# Editing an antibody Fv against a HigB family toxin

The target is a HigB family toxin from a type II toxin-antitoxin system of Enterobacterales.

Target sequence: MAMRLLGRDKLEELKRYEPSSKNWIDAWSTELSLSNWKSKEEVKKHFPKVENIGDQIFLFKVDCCASYVETIIDFNRLLVFVTSVKGNDSGY

Starting Fv, numbered sequentially along each chain: VH: QVQLVQSGAEVKKPGSSVKVSCKASGYSLTNDYIHWVRQAPGQGLEWIGVIHFEYGAAAYNQKFKGRATITADKSTSTAYMELSSLRSEDTAVYYCARGEDRPFGPNLGFDVWGQGTLVTVSS VL: QIQLTQSPSSLSASVGDRVTITCSASSSVFNIYWYQQKPGKAPKAWIYKTSNLFSGVPSRFSGSGSGTDYTLTISSLQPEDFATYYCQQYRTSIATFGGGTKVEIK

Backbone model:
Amino acid sequence: MAMRLLGRDKLEELKRYEPSSKNWIDAWSTELSLSNWKSKEEVKKHFPKVENIGDQIFLFKVDCCASYVETIIDFNRLLVFVTSVKGNDSGY
Amino acid sequence: QVQLVQSGAEVKKPGSSVKVSCKASGYSLTNDYIHWVRQAPGQGLEWIGVIHFEYGAAAYNQKFKGRATITADKSTSTAYMELSSLRSEDTAVYYCARGEDRPFGPNLGFDVWGQGTLVTVSS
Amino acid sequence: QIQLTQSPSSLSASVGDRVTITCSASSSVFNIYWYQQKPGKAPKAWIYKTSNLFSGVPSRFSGSGSGTDYTLTISSLQPEDFATYYCQQYRTSIATFGGGTKVEIK
């Protein structure tokens, strides 16, 4: 059973705002859908530069730009939920 | 009208625990972050931690890790912050605040705050 | 972890004065948020994303900055502006506040 990605509408908004993100987003989404992460250590092994906050919050930097995809990962249910995206001119 | 309503003031002895509640009214907290911030008398604002309300995923300021526990009850639209092993230095007003975040819309920071809960820790 | 240093920690000014409060980050950030707090009250959201005023905030307030250095300016101080102002670096999952700047009447 592989990870299930939720909140794809936010990824489509990022692509519209920052078209150069499309290739990264598509590749990242594919990697998730082919993965079966059982722990935060496996996420970090797959994406060594991912920022991990607490046990379940992960920030993935989009390679093309200053954008981030913020997620919550439920390892028991194999869910990745996209909670926020930030564009090139935004941030925290 | 969106409001965060907190539980009432508490007086606690050192070594005990306190649990402060933060209830949303006027809308659903789904997909919202609820943050907890405290303010000791005459001092500045200090961030304690956050919870994603729907998923219950929490993160904490390192200073409070091991002592603070943030939880959510979806059935009552209520978040909780529990602080254990209380000391006199924990005397403060404790606030909850909403961190609403929208893709490419304005990131508003903490746009809605609870009224605050005074917790007094004294012998 | 980002640290925010506000300057000054307090100031006294007269009605009509131009007031500038600074917020310096230990490393570069994209945006700073500002809150106004009056004694005995919860903080109020004042400025978001560096320069955007919340609804109801008077136009005499402005925010600016980039990188590590940010400011809140009051072009002509009014009696209702005496309060403590806090800057904040905000990520959805982490927040850090500056130490605050108390603005008092001279």

Every structure and outcome here comes from a computational prediction, not a measurement.

## VH A57V and VL R91Y

Is a design with VH A57V and VL R91Y a weaker or stronger partner for the target? Stronger, the prediction says, and it becomes the working design.

In CDR-H2, valine keeps alanine's contact with target I72 and trades Q56 for F81. In CDR-L3, arginine's salt bridge to target E51 and contact with Y92 give way to tyrosine packing against I53 and K86. The pose shifts, bringing VH Y33 and H52 onto target F81. Better hydrophobic packing may explain the gain, but neither edit can take the credit alone.

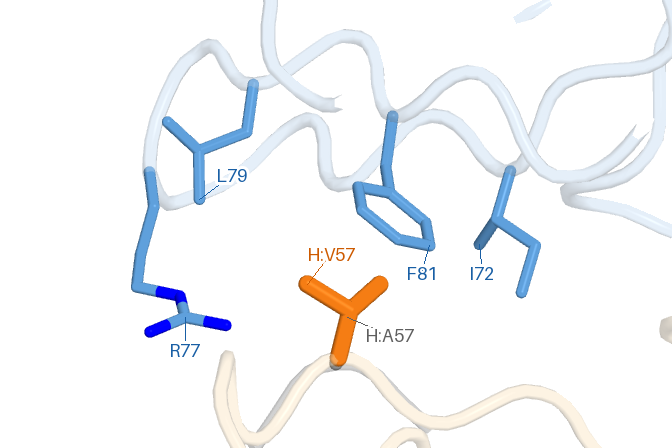
VH A57V near target I72 and F81, with the old binder laid onto the new pose, the old side chain gray, the new one orange and target residues blue. Here and below, any dashes link polar atoms that lie close in one sampled model; only those that persist from model to model count as bonds in the text.

## VH Y55R

Is VH Y55R positive, negative or null for affinity? Positive, by the prediction, so the edit is carried forward.

This CDR-H2 tyrosine lies against target L6 and F81. Arginine keeps only F81, while VH F104 gains contact with target L14. No salt bridge appears, so the contacts do not fully explain the improvement.

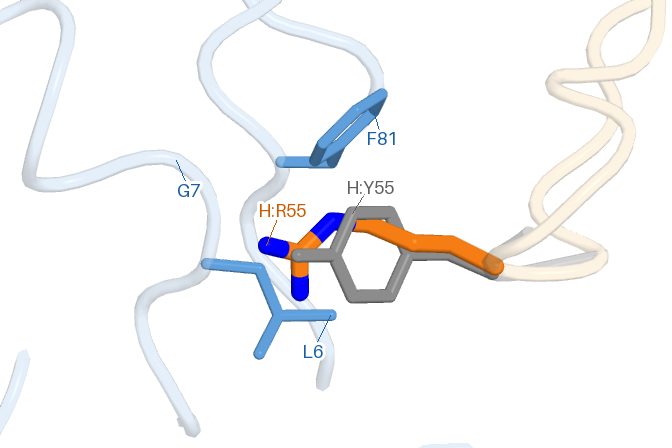
VH Y55R beside target L6, G7 and F81.

## VH D101T

Would the VH D101T variant bind less well than the working design? Yes, it is predicted to bind far less well, and aspartate stays.

This CDR-H3 residue forms a salt bridge with target K10. With neutral threonine, the Fv cannot be placed reliably on the target, which suggests that the charge pair helps anchor the loop.

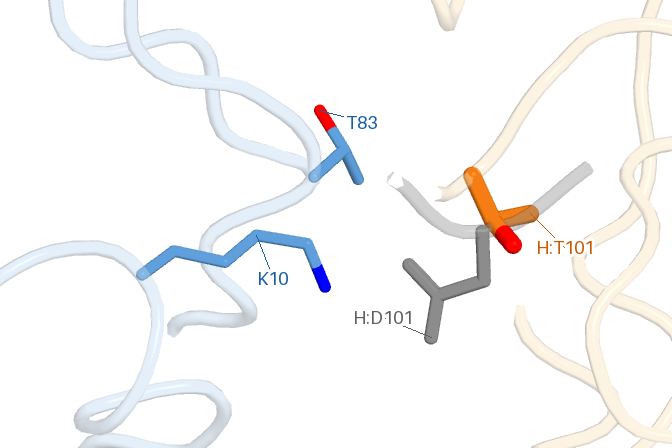
VH D101T with target K10 and T83.

## VH R55M

Does VH R55M make the binder stick better? No, modelled binding gets worse, and arginine remains.

Both side chains rest on target F81. Elsewhere, new hydrogen bonds form, but VH P103 loses target E13. Methionine is long and flexible but uncharged, so the missing positive charge may be the cost.

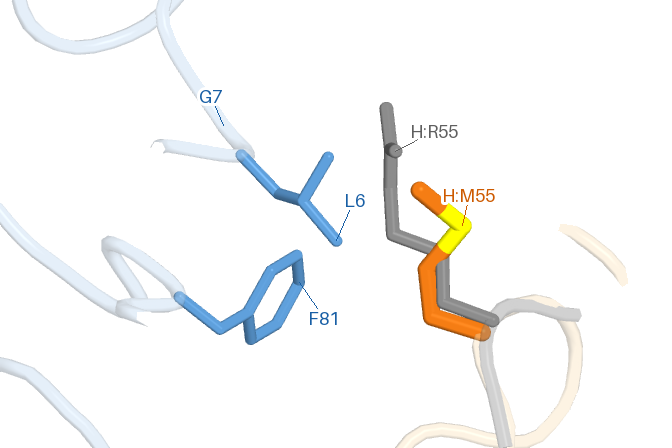
VH R55M next to target L6, G7 and F81.

## VH P103Y

Would VH P103Y count as an affinity-maturing edit? No, it sharply erodes predicted affinity and is dropped.

Proline sits against target K10 and E13. Tyrosine keeps both and adds packing with V85, so the local contacts do not explain the loss. Proline's rigid ring may hold CDR-H3 in a useful shape.

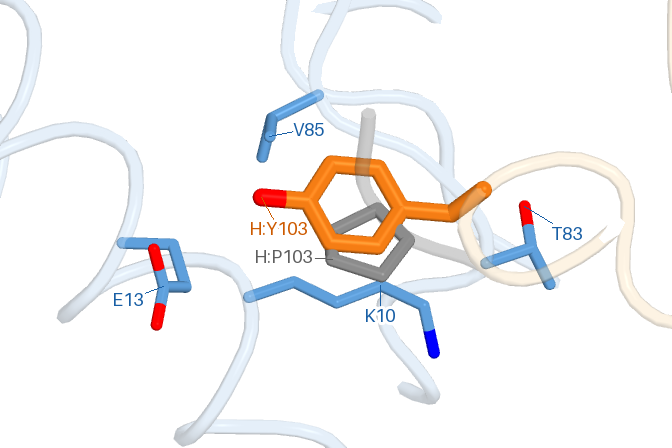
VH P103Y among target K10, E13 and V85.

## VH D101S and VL F30Y

Suppose VH D101S and VL F30Y are swapped in: is that an upgrade? No, it is a large computed downgrade, and neither is kept.

Beforehand, VH D101 pairs with target K10, and VL F30 in CDR-L1 touches target K86. Afterward, no dependable binding arrangement emerges. The threonine result makes the lost aspartate the likelier cause, though the tyrosine's effect is not isolated.

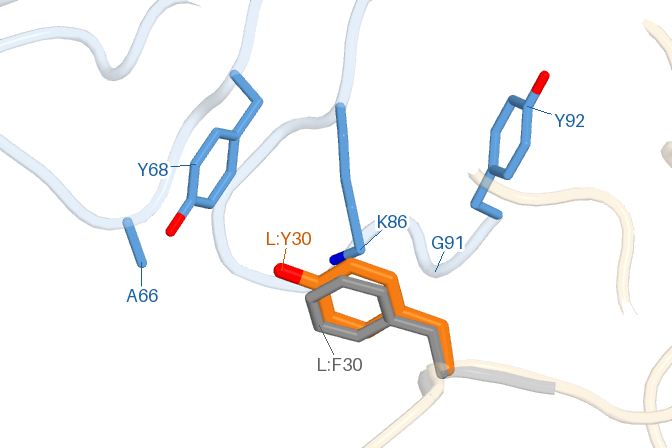
VL F30Y near target K86, G91 and Y92, with the variant laid onto the earlier pose.

## VH F104E

Is the VH F104E variant a weaker or stronger partner? Much weaker, it appears from the prediction, so phenylalanine stays.

The CDR-H3 ring nestles against target V85 and the helix residues E13, L14 and Y17. Glutamate retains only Y17, and the pose shifts, pulling VH Y33 and H52 off target F81. A negative charge probably suits neither this largely hydrophobic patch nor target E13.

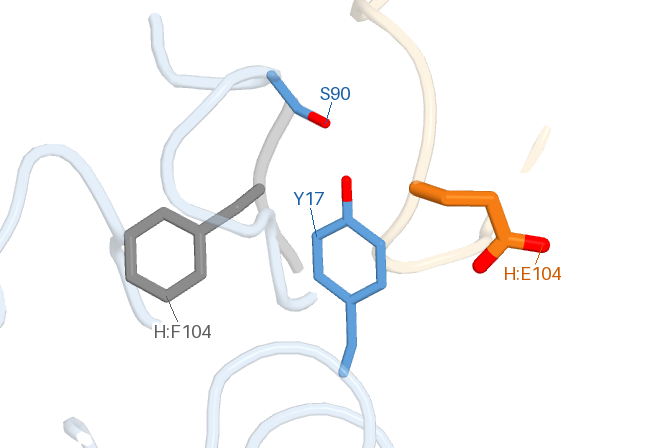
VH F104E with target Y17 and S90, the old binder laid onto the new pose.

## VL S93I

How does VL S93I rate for affinity: positive, negative or null? Positive, according to the model, and it joins the working design.

Serine in CDR-L3 touches target I72 and hydrogen-bonds to E70 through both side chain and backbone. Isoleucine keeps the backbone bond and packs against target I57, E70 and I72. Nearby, VL Y91 gains a backbone hydrogen bond to target K86. Covering the hydrophobic strand surface plausibly outweighs the polar contacts given up.

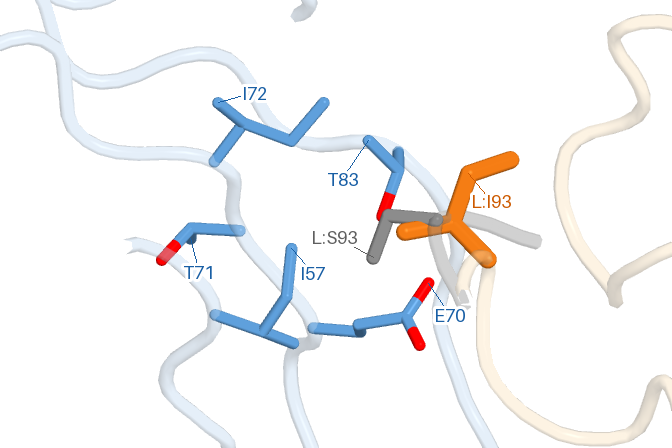
VL S93I beside target I57, E70 and I72.

## VL S27R and VL I94G

Would a design with VL S27R and VL I94G bind less well than the working design? Yes, far less well in the prediction, and both edits are discarded.

VL S27 in CDR-L1 has no stable target contact, and arginine there only grazes target E51. VL I94 in CDR-L3 covers target I53 and I57, whereas glycine just brushes I57. That lost packing is the likelier cause, though the edits come together.

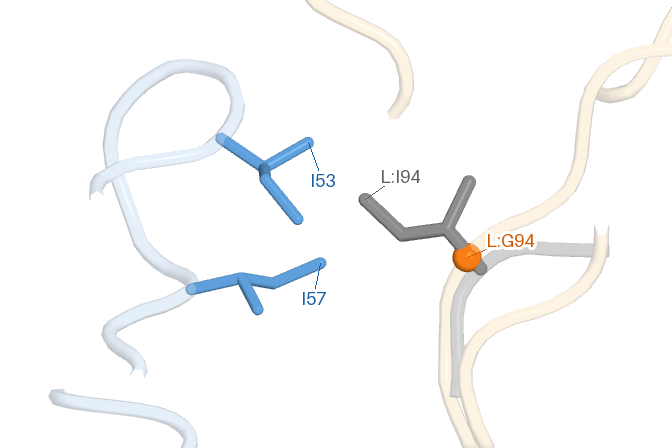
VL I94G with target I53 and I57.

## VL I94P

Does VL I94P help the binder hold the target? No, expected binding is much worse, so isoleucine remains.

Proline loses the contacts with target I53 and I57 and finds no lasting replacement. The pose shifts, and VH Y33 and H52 leave target F81. Like glycine, proline probably lacks the reach for this patch, and it may also distort the loop.

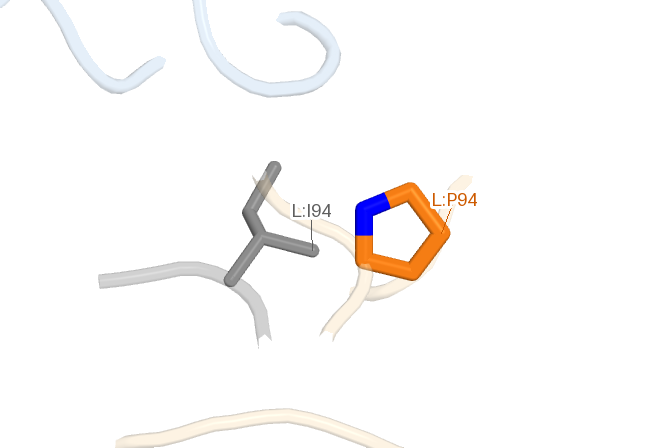
VL I94P with the old binder laid onto the new pose and no target residue close enough to draw.

## VL T92E

Would VL T92E mature affinity? No, computed affinity falls steeply, and threonine is retained.

Threonine in CDR-L3 leans on target I53, while glutamate meets S84 instead. VH A59 and Y60 also lose their contacts with target Q56. An added negative charge near target E70 may be unfavorable.

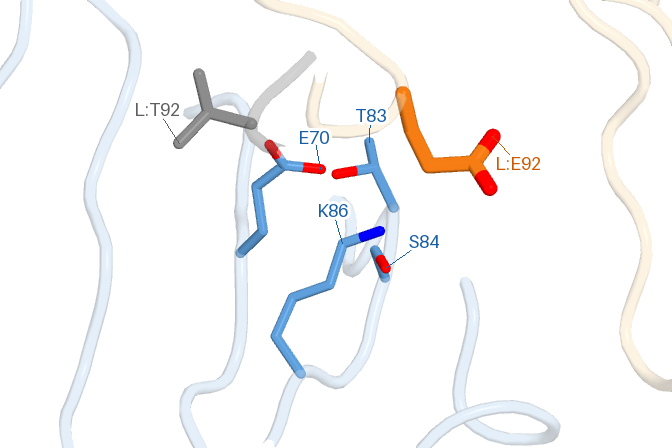
VL T92E near target E70, S84 and K86, with the old binder laid onto the new pose.

## VH A59Y

Would swapping in VH A59Y be an upgrade for binding? No, the model predicts a major downgrade, and alanine stays.

This small CDR-H2 residue fits against target Q56 and I72. With tyrosine, the Fv has no convincing placement, perhaps because the ring is too bulky for the space.

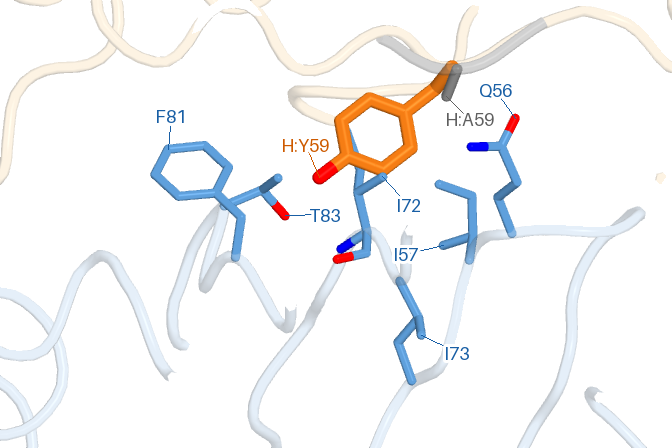
VH A59Y near target Q56, I72 and F81, with the variant laid onto the earlier pose.

## VH R55K

Does VH R55K make a weaker or stronger partner? Apparently neither: predicted binding is about the same, and the working design keeps arginine.

Lysine lies against target F81 as arginine does. Since tyrosine and methionine also touch F81 yet trail arginine, this position seems to prefer a positive charge, even without an evident salt bridge.

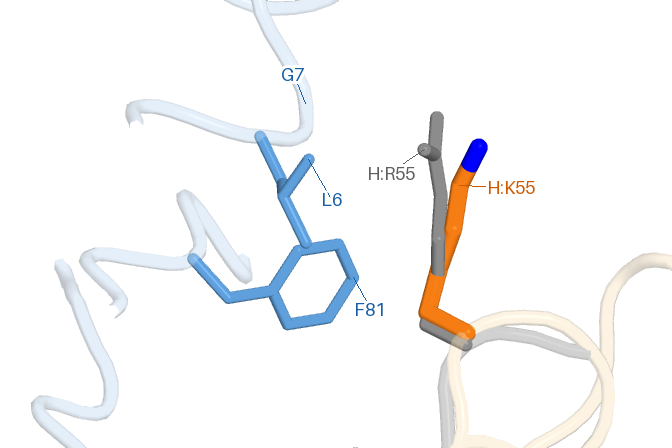
VH R55K alongside target L6, G7 and F81.

## VH V57E and VL Y91Q

Are VH V57E and VL Y91Q together positive, negative or null for affinity? Strongly negative, as modelled, and neither is carried forward.

The Fv adopts a different pose. Valine's packing on target I72 and F81 gives way to glutamate against G54 and I57. Tyrosine's contacts with target K86 and Y92 disappear, and glutamine only skims K61. Charge on a hydrophobic patch and loss of the ring could each contribute.

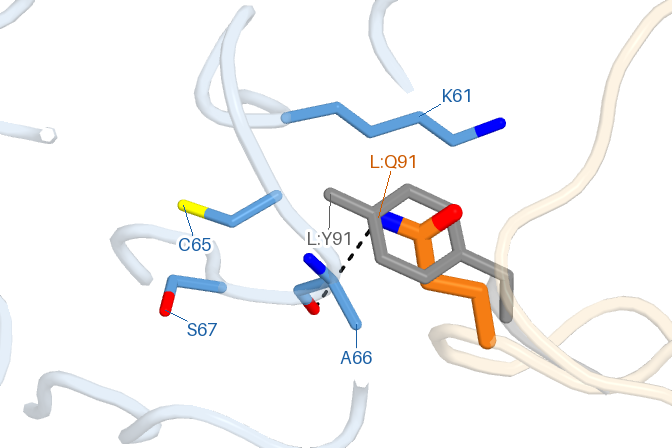
VL Y91Q near target K61, C65, A66 and S67, with the old binder laid onto the new pose.

## VH G105T and VL F30L

Would a design with VH G105T and VL F30L bind less well than the working design? Yes, it is expected to bind far less well and is set aside.

Glycine in CDR-H3 lightly touches target S84 and V85, while threonine grazes Y92. At VL position 30, phenylalanine's packing against target S90 fades to a marginal contact with leucine. The pose shifts, and VH Y33 loses its packing on target F81 and T83. The heavy-chain loop may need glycine's flexibility, but either edit could be responsible.

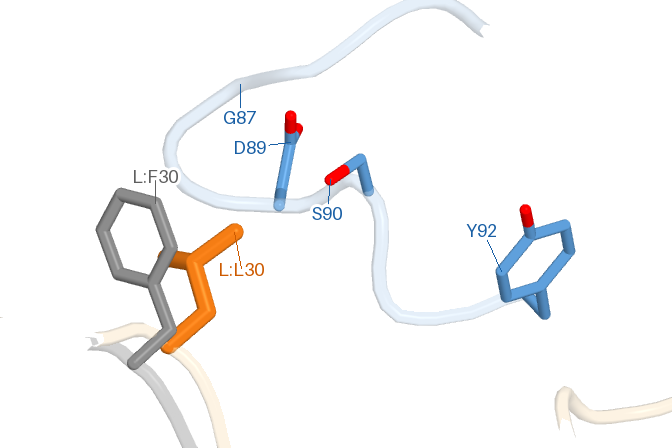
VL F30L beside target G87, S90 and Y92.

## VH A58W

Does VH A58W make the binder stick better? No, predicted binding is far worse, and alanine is kept.

This CDR-H2 residue hydrogen-bonds to target Q56 through its backbone. Tryptophan leaves the complex without a trustworthy pose, possibly because its bulk prevents that close approach.

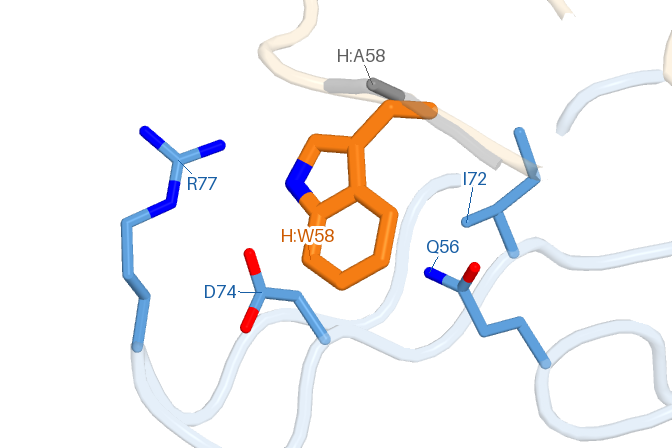
VH A58W near target Q56, I72, D74 and R77, with the variant laid onto the earlier pose.

## What this target wants from a binder

The best design carries VH Y55R, VH A57V, VL R91Y and VL S93I. It ranks far above the start, and its interface is predicted with confidence.

Final sequence: VH: QVQLVQSGAEVKKPGSSVKVSCKASGYSLTNDYIHWVRQAPGQGLEWIGVIHFERGVAAYNQKFKGRATITADKSTSTAYMELSSLRSEDTAVYYCARGEDRPFGPNLGFDVWGQGTLVTVSS VL: QIQLTQSPSSLSASVGDRVTITCSASSSVFNIYWYQQKPGKAPKAWIYKTSNLFSGVPSRFSGSGSGTDYTLTISSLQPEDFATYYCQQYYTIIATFGGGTKVEIK

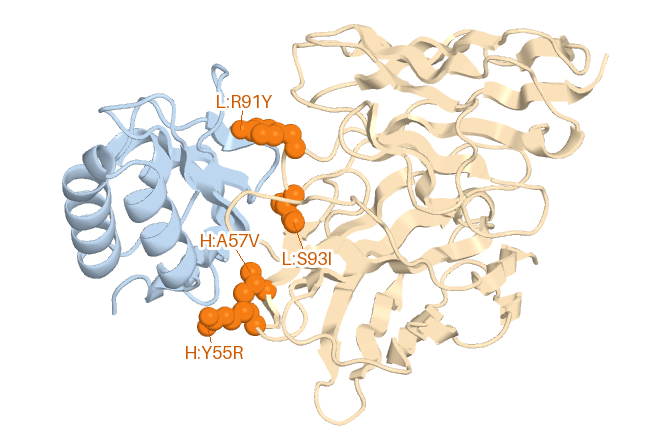
The whole final complex, with the target pale blue, the binder pale orange and side chains that differ from the start as orange spheres.

The predictions favor hydrophobic cover for the target's strands. VH Y33, H52 and V57 gather on target F81, VH V57 and VL I93 meet target I72, and VL T92, I93 and I94 share target I53 and I57. VH position 55 does best with a long, positive side chain, either arginine or lysine. VL Y91 lies against target K86 and Y92, although its contribution is never isolated.

In CDR-H3, they favor an acidic VH D101 opposite target K10, a rigid VH P103, and an aromatic VH F104 against the target helix. Small residues suit VH positions 58 and 59, where the binder runs close to target Q56.

The edits to avoid, by these predictions, are large rings at VH 58, 59 or 103, glutamate at VH 104 or VL 92, and removal of the VH D101 charge or the VL I94 side chain.